The binder covers a mostly helical surface on a DUF6891 domain-containing protein from Mycobacteriales. One side of this surface offers methionine, leucine and tyrosine side chains, the other is rich in acidic residues, and a strand and several loops complete the site. Nothing here has been assayed: the structures and all effects on binding are predictions.

Target sequence: MGSRFTQQNSQVPERLRDGTLVRKLPDDMVRAASLLVYPGYFTAARVAEVLETAGATRAEARDAVRAARTNYQAHLDRSEGDGDWVRFDAACEAIATQGILVRHNFTCCRTCADAEIGDDRTDEWGYVFFTQQDAETLAYAEASVYLGYGSFGPSPSIDPAELASAHGDDARMSELYERTFDDLAAAITSALDAQGLRYDWDGDTGTRIQVVGMDWRRPLPDDRDAAEPGPTIEPRRRGFGFRL

Starting binder sequence: DWFEFQLRKLVEKLAKNLREDAENGEIAPKLAKFAIKVAQKFAENNPPDDRSFKRLRDALKRELEKAGDKVSEEEKEYVLEVFAESLRESQGER

The two are predicted to dock like this:
Amino acid sequence: MGSRFTQQNSQVPERLRDGTLVRKLPDDMVRAASLLVYPGYFTAARVAEVLETAGATRAEARDAVRAARTNYQAHLDRSEGDGDWVRFDAACEAIATQGILVRHNFTCCRTCADAEIGDDRTDEWGYVFFTQQDAETLAYAEASVYLGYGSFGPSPSIDPAELASAHGDDARMSELYERTFDDLAAAITSALDAQGLRYDWDGDTGTRIQVVGMDWRRPLPDDRDAAEPGPTIEPRRRGFGFRL
Amino acid sequence: DWFEFQLRKLVEKLAKNLREDAENGEIAPKLAKFAIKVAQKFAENNPPDDRSFKRLRDALKRELEKAGDKVSEEEKEYVLEVFAESLRESQGER
Repeated sequence: MGSRFTQQNSQVPERLRDGTLVRKLPDDMVRAASLLVYPGYFTAARVAEVLETAGATRAEARDAVRAARTNYQAHLDRSEGDGDWVRFDAACEAIATQGILVRHNFTCCRTCADAEIGDDRTDEWGYVFFTQQDAETLAYAEASVYLGYGSFGPSPSIDPAELASAHGDDARMSELYERTFDDLAAAITSALDAQGLRYDWDGDTGTRIQVVGMDWRRPLPDDRDAAEPGPTIEPRRRGFGFRL
Repeated sequence: DWFEFQLRKLVEKLAKNLREDAENGEIAPKLAKFAIKVAQKFAENNPPDDRSFKRLRDALKRELEKAGDKVSEEEKEYVLEVFAESLRESQGER
């Protein structure tokens, strides 16, 4: 097995002041902007800031973001009806009603998300998310996104007395832990099914659930609405594709 | 209880990964032993709750920063990356 965290270059990724990782800027600046713009979570100002941190001049970043937003809006204008983002959001609302914290475009990467998502918890027993890196595949014409998930505590299906009886019994605790993840995955897949969304998953709670085959078309956020959490961007391998 | 089980699994996975990386030459053995000790002491001295993962990460980061010039920025980042991977693995690689 090679290095646990293979860096494709020798440099440590740079971070913005809010902890956001800055990835290497692709050669095609409009493609780079499109990857960040098309999922519909970042404001134009935030995408421009990321590009500037990655080495673009202010003018270059502004122009690339404007081009990407113009291209995407033209795509929306050519399209009929709502995109699949509406069904995706409806599925996530249904998941949230079951005591599961849902986060979209959350942190740079899966590993950061698990460490940080607890800051947003109030009384949830589980969580489901996709990261800023995961969101990039929503920019494709046939959009997809990997959902990560985990638990804050035992599933509601576990009686407090049952949990108490597992005290000091690692085998019993492991069984309750696995039942909790089974319940979590079932809540997620049932909500996707109810919305008619397709997903790839092997049934193993040790793997992520990938929503696939979407025509995303989420509207772009208004730059005047609200400050967003800083995006987190990890270094990327060369050769990822852009939609259209 | 639940949180104690979760934290214990994380610390065990982190220790295993750091030991393996030290054996494979990916990290200095002395740094691996230091990071493992920080995590184990954290688990012994802090009641577990739903914030334990973040608090452990912050404690690890703080102790690495105290090492100053003896631990490079690349080494600090590597240890924190192994922590993040270990956290995911302790939750079954969801």

The binder has 94 residues, so numbers above 100 belong to the target, and lower ones to the binder unless I say otherwise. Binder helix 1 lays W2 and F5 against M173 and Y177. D50 and the start of helix 3 meet G118, D119 and R121, while helix 4 runs past R110, T111, D114 and A115. Each mutant is compared with the parent sequence, meaning the best design so far.

With R88K/E93Q introduced, the predicted affinity for the target holds about steady. K88 keeps a positive charge beside R110, just as the arginine does. Q93 turns a glancing contact into packing against Y149 and G206, with a hydrogen bond to the Y149 backbone, but this brings no clear net gain and neither edit is kept.

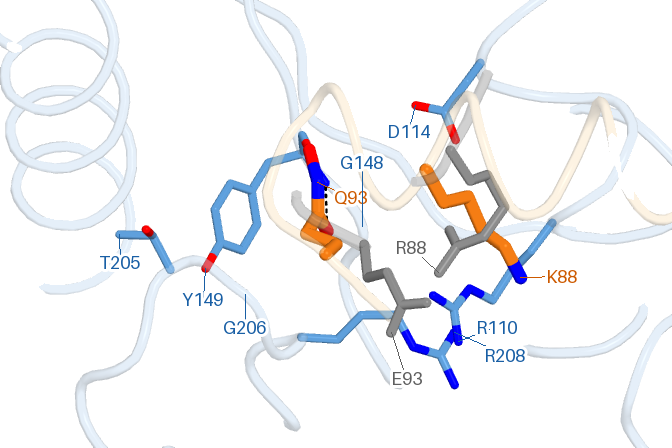
E93Q and R88K near target R110, Y149 and G206, with old side chains in gray, new ones in orange and target residues in blue. Dashes in these pictures mark polar contacts in a single prediction; a bond that most other predictions lack is treated as absent in the text.

Carrying F5E/R94K, the modelled complex appears far less stable than that of the parent sequence. The mutant cannot be placed reliably on the target. In the parent, F5 lies against M173, S174 and Y177 while R94 only grazes the surface, so I suspect the cost lies in putting a carboxylate on a largely nonpolar patch.

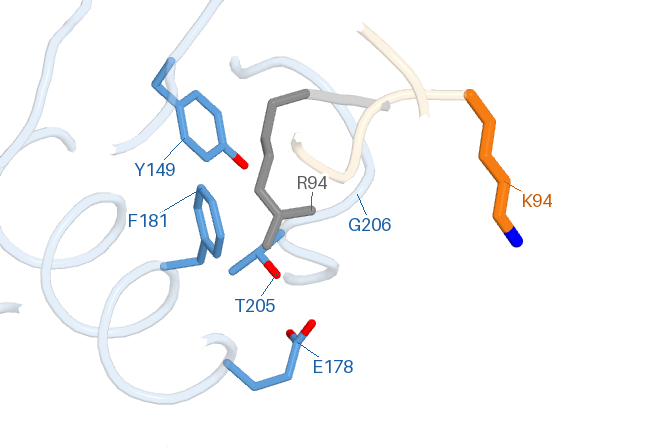
R94K, laid onto the earlier design's pose, near target Y149, T205 and G206.

Relative to the parent sequence, F5I/G92A greatly weakens the predicted association. Again there is no trustworthy binding geometry. Isoleucine is hydrophobic but may be a poor substitute for a flat ring against M173 and Y177. Alanine could also restrict the tail where G92 brushes target residues 205 to 207.

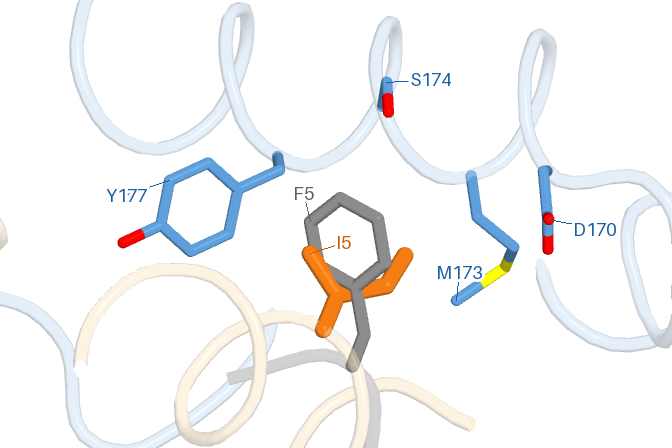
F5I with target D170, M173, S174 and Y177.

For D50E/K54P, binding is expected to stay roughly level with the parent sequence. E50 still touches R121 without the salt bridge, and P54 gives up the lysine's bridge to D119. Binder R57 now pairs with D119 and bonds to the A115 backbone, which may compensate. The parent is unchanged.

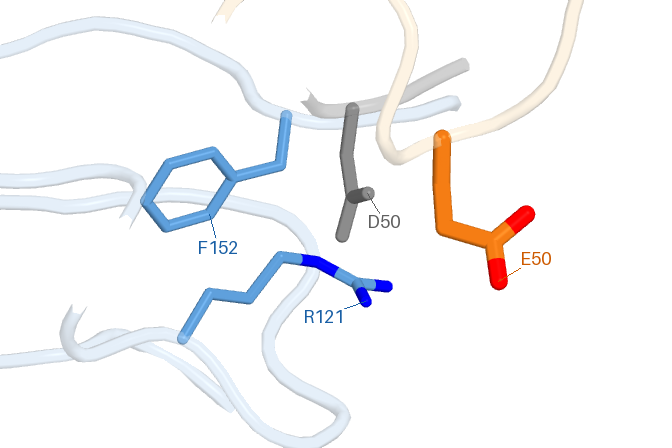
D50E beside target R121 and F152.

D50S/R51K leaves the design a much stronger binder in the prediction. S50 trades the salt bridge with R121 for a hydrogen bond to the G118 backbone, while K51 simply rests against D119, without the arginine's bonds to G118 and D119. Helix 1 gains too: W2 bonds to S151, F3 meets F152 and K9 pairs with D170. Perhaps the smaller side chains let the whole binder seat better, though I cannot credit either alone. Both pass into the parent sequence.

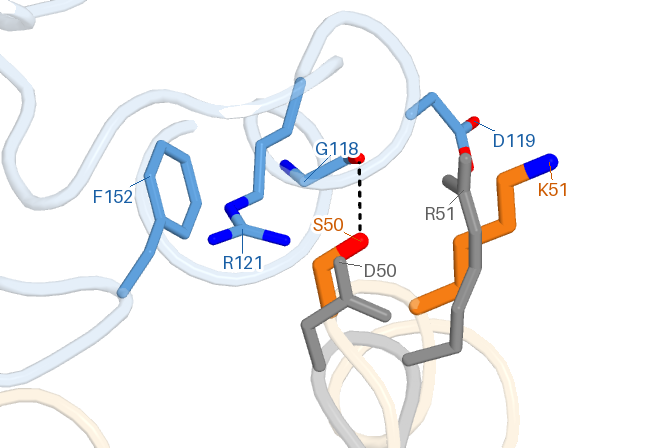
D50S and R51K with target G118, D119, R121 and F152.

Within the binder, the W2S/R88E change sharply decreases computed affinity. W2 nestles among G153, P154, L163, M173, L176, Y177 and T180, whereas serine scarcely reaches P154, and the binder shifts. E88 does turn the like-charge encounter with R110 into a salt bridge, but any benefit is probably swamped by emptying the tryptophan's pocket.

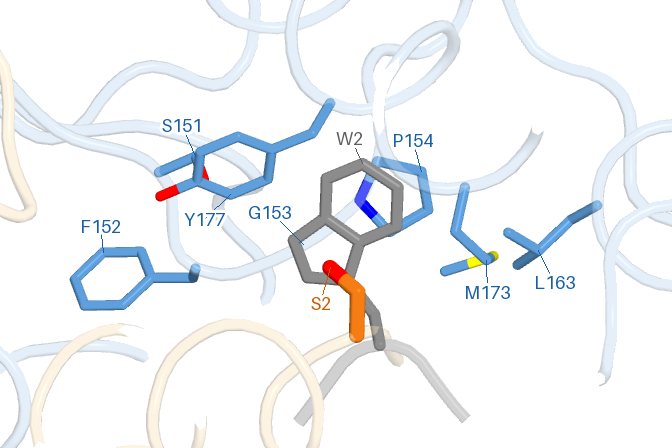
W2S among target P154, L163, M173 and Y177.

With D21W/K51N introduced, predicted affinity falls. W21 loses the aspartate's salt bridge to target R4 and finds no lasting partner, while N51 bonds to the D119 backbone in place of the lysine's packing. The F3 contact with F152 and the K9 pairing with D170 also go. Either edit could be responsible.

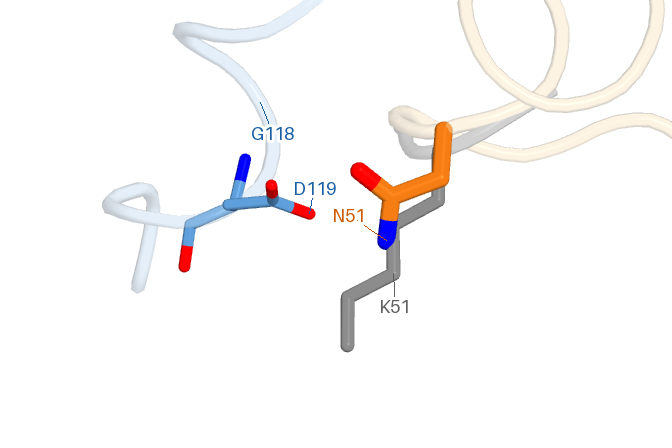
K51N beside target G118 and D119.

Carrying F5P/V82T, the complex is predicted to be far less stable than that of the parent sequence. Position 82 only skims target R4 either way. P5 retains Y177 but loses D170 and M173, and as the binder moves, W2 leaves M173 and Q6 releases S151. Proline is the likelier cause, since it removes the aromatic ring and may distort helix 1.

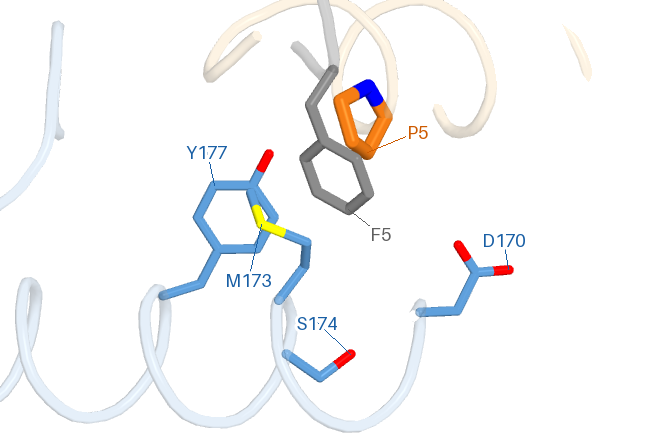
F5P with target D170, M173, S174 and Y177.

Relative to the parent sequence, F3M/F5W strengthens the modelled association. M3 preserves the contact with F152. W5 covers M173, S174 and Y177 and donates a hydrogen bond to D170, which a phenyl ring cannot do. An indole seems well suited to a nonpolar patch with an acidic edge, although M3 may contribute. Both edits are carried forward.

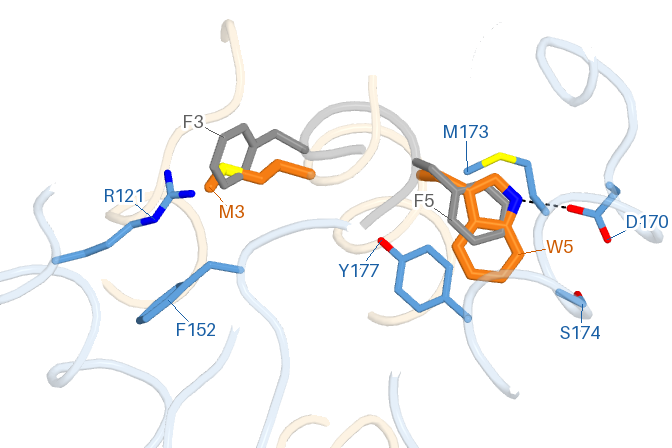
F5W and F3M with target F152, D170, M173 and Y177.

For M3R/Q6W, binding is expected to drop far below that of the parent sequence. R3 replaces packing against F152 with a positive charge near R121. W6 touches S151, F152 and Y177 and bonds to the tyrosine, but lacks the glutamine's hydrogen bond to the S151 backbone, and Q91 loses its own bond there. Repulsion and the loss of these polar links could both matter.

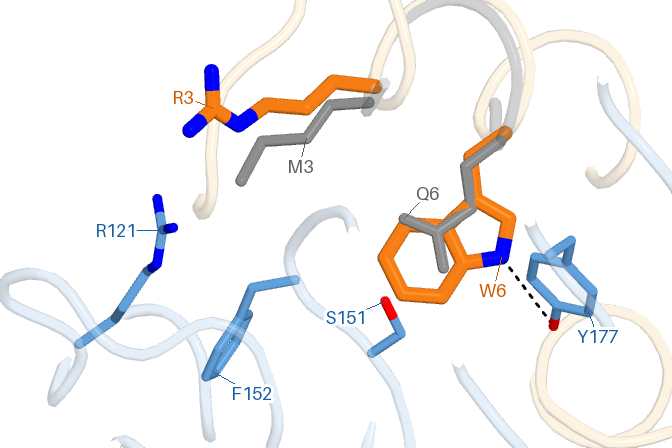
Q6W and M3R with target R121, S151, F152 and Y177.

R57G/Q91R leaves a design predicted to bind much more weakly. Glycine removes the salt bridge to E116 and may loosen helix 3, where K54 also loses its bridge to D119. R91 exchanges the bond to the S151 backbone for a salt bridge with D114 and a hydrogen bond to Y127, attractive contacts that do not rescue the pair.

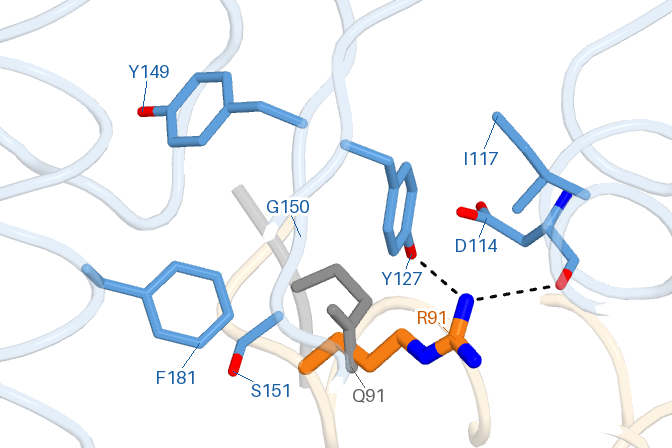
Q91R among target D114, Y127 and S151.

Within the binder, the E81D/E93Q change increases predicted affinity. Position 81 goes from grazing T111 to having no persistent contact. Q93 removes a negative charge near D114 and bonds to the T205 backbone, and the R94 backbone gains a bond to R110. Relief of repulsion is plausible, but E93Q brings no gain alongside R88K in the starting design, so the background or the partner edit may matter. Both edits join the parent sequence.

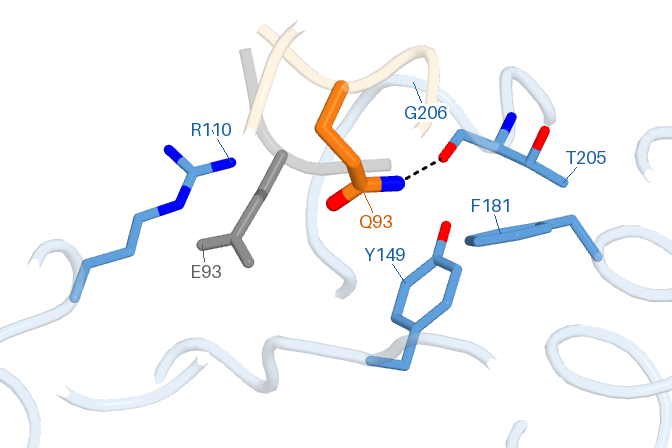
E93Q, with the old binder laid onto the new pose, near target R110, T205 and G206.

With K9L/L87I introduced, computed affinity falls steeply, and no dependable pose emerges. Leucine cannot replace the K9 salt bridge to D170, and a β-branched isoleucine may fit poorly where L87 lies against D114 and A115. Without new contacts to inspect, both remain guesses.

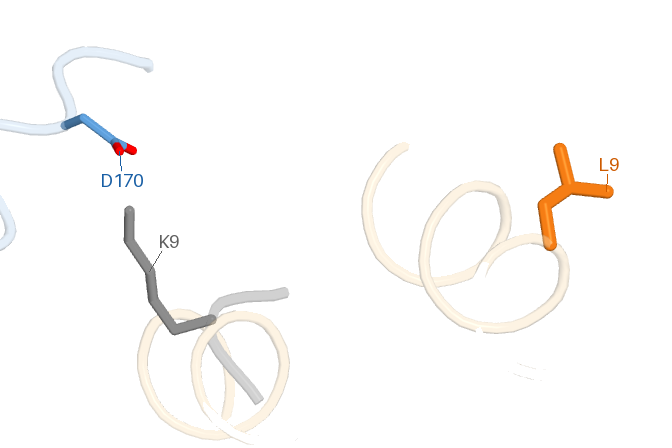
K9L, laid onto the earlier design's pose, beside target D170.

Carrying R57M/Q93E, the modelled complex appears much less stable than that of the parent sequence. M57 touches A115 but cannot pair with E116. E93 loses the T205 bond and, despite bridging to R110, returns a negative charge to the neighbourhood of D114. Both replacements of R57 accompany large losses, suggesting that its charge matters, though neither is tested alone.

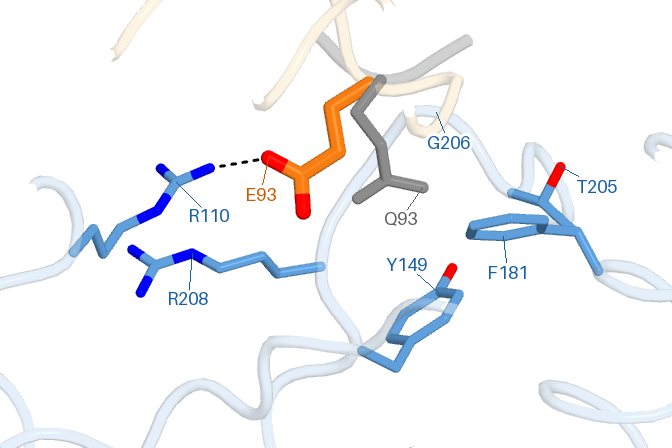
Q93E near target R110, T205, G206 and R208.

Relative to the parent sequence, M3Q/Q6N weakens the predicted association. Q3 bonds to the F152 backbone instead of packing against R121 and F152, while N6 keeps the glutamine's partners, S151 and Y177. W5 and K9 lose their polar links to D170, and S50 its bond to G118. A shorter amide or a more polar position 3 may slightly reseat helix 1.

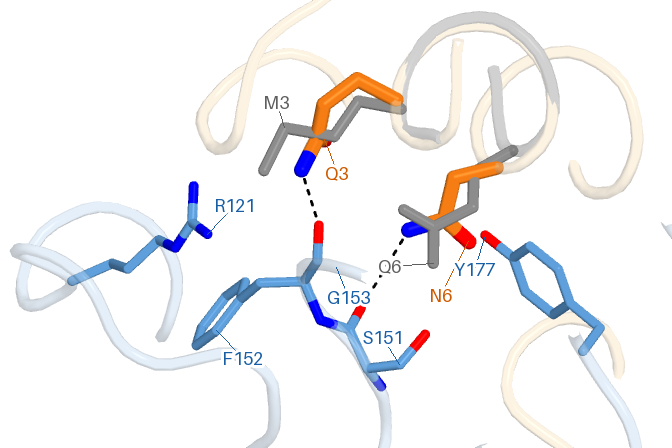
Q6N and M3Q with target R121, S151, F152 and Y177.

For W5N/K61H, binding is expected to decrease relative to the parent sequence. Position 61 has no regular target partner in either form. N5 still touches M173 and Y177 and bonds to the tyrosine, but the tryptophan's contacts with S174 and D170 are gone, as is the K9 salt bridge. This again suggests a preference for a large ring at position 5.

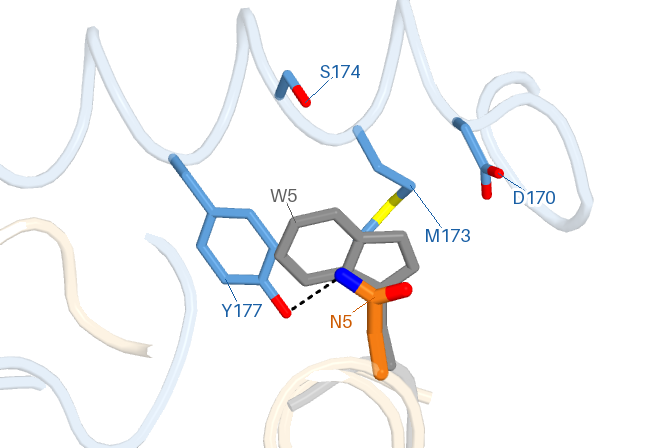
W5N with target D170, M173, S174 and Y177.

The best design overall carries F3M/F5W/D50S/R51K/E81D/E93Q. It is predicted to bind far better than the start, and its interface is modelled with confidence.

Final binder sequence: DWMEWQLRKLVEKLAKNLREDAENGEIAPKLAKFAIKVAQKFAENNPPDSKSFKRLRDALKRELEKAGDKVSEEEKEYVLDVFAESLRESQGQR

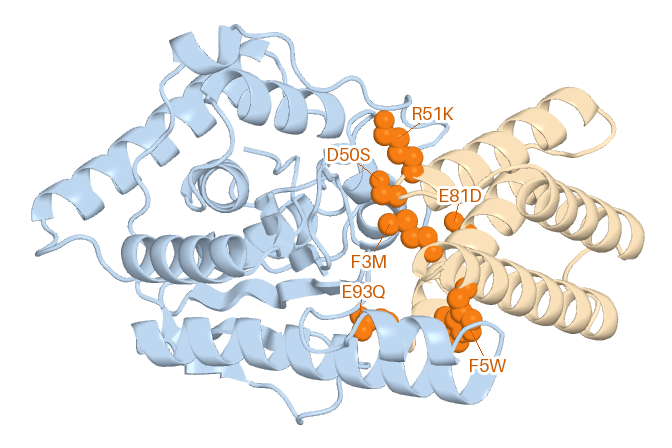
The whole final complex, with the target in pale blue, the binder in pale orange and side chains that differ from the start as orange spheres.

Against this target, the predictions favor an aromatic anchor on binder helix 1: tryptophan at position 2 in the pocket around P154, M173 and Y177, and another at 5 reaching D170. Around these they favor a nonpolar side chain at 3 against F152, glutamine at 6 for S151 and Y177, and positive charges at 8 and 9 facing D170. Along the target's acidic helix, the preferred combination is a small serine at 50, lysine at 51 and arginine at 57 for E116; K54 pairs with D119 but seems more replaceable. At the other end, the best design keeps leucine at 87 against D114 and A115, with neutral amides at 91 and 93 bonding to Y127 and the T205 backbone.

The predictions argue against shrinking the side chains at 2 or 5, putting acid or proline at 5, adding bulk at 6, removing the charges at 9 or 57, and facing R121 or D114 with a like charge. Because all the edits come in pairs, these single-position preferences are inferences. Several mutants gain a salt bridge and are still predicted to bind far worse, so any new contact has to be weighed against what is given up with it.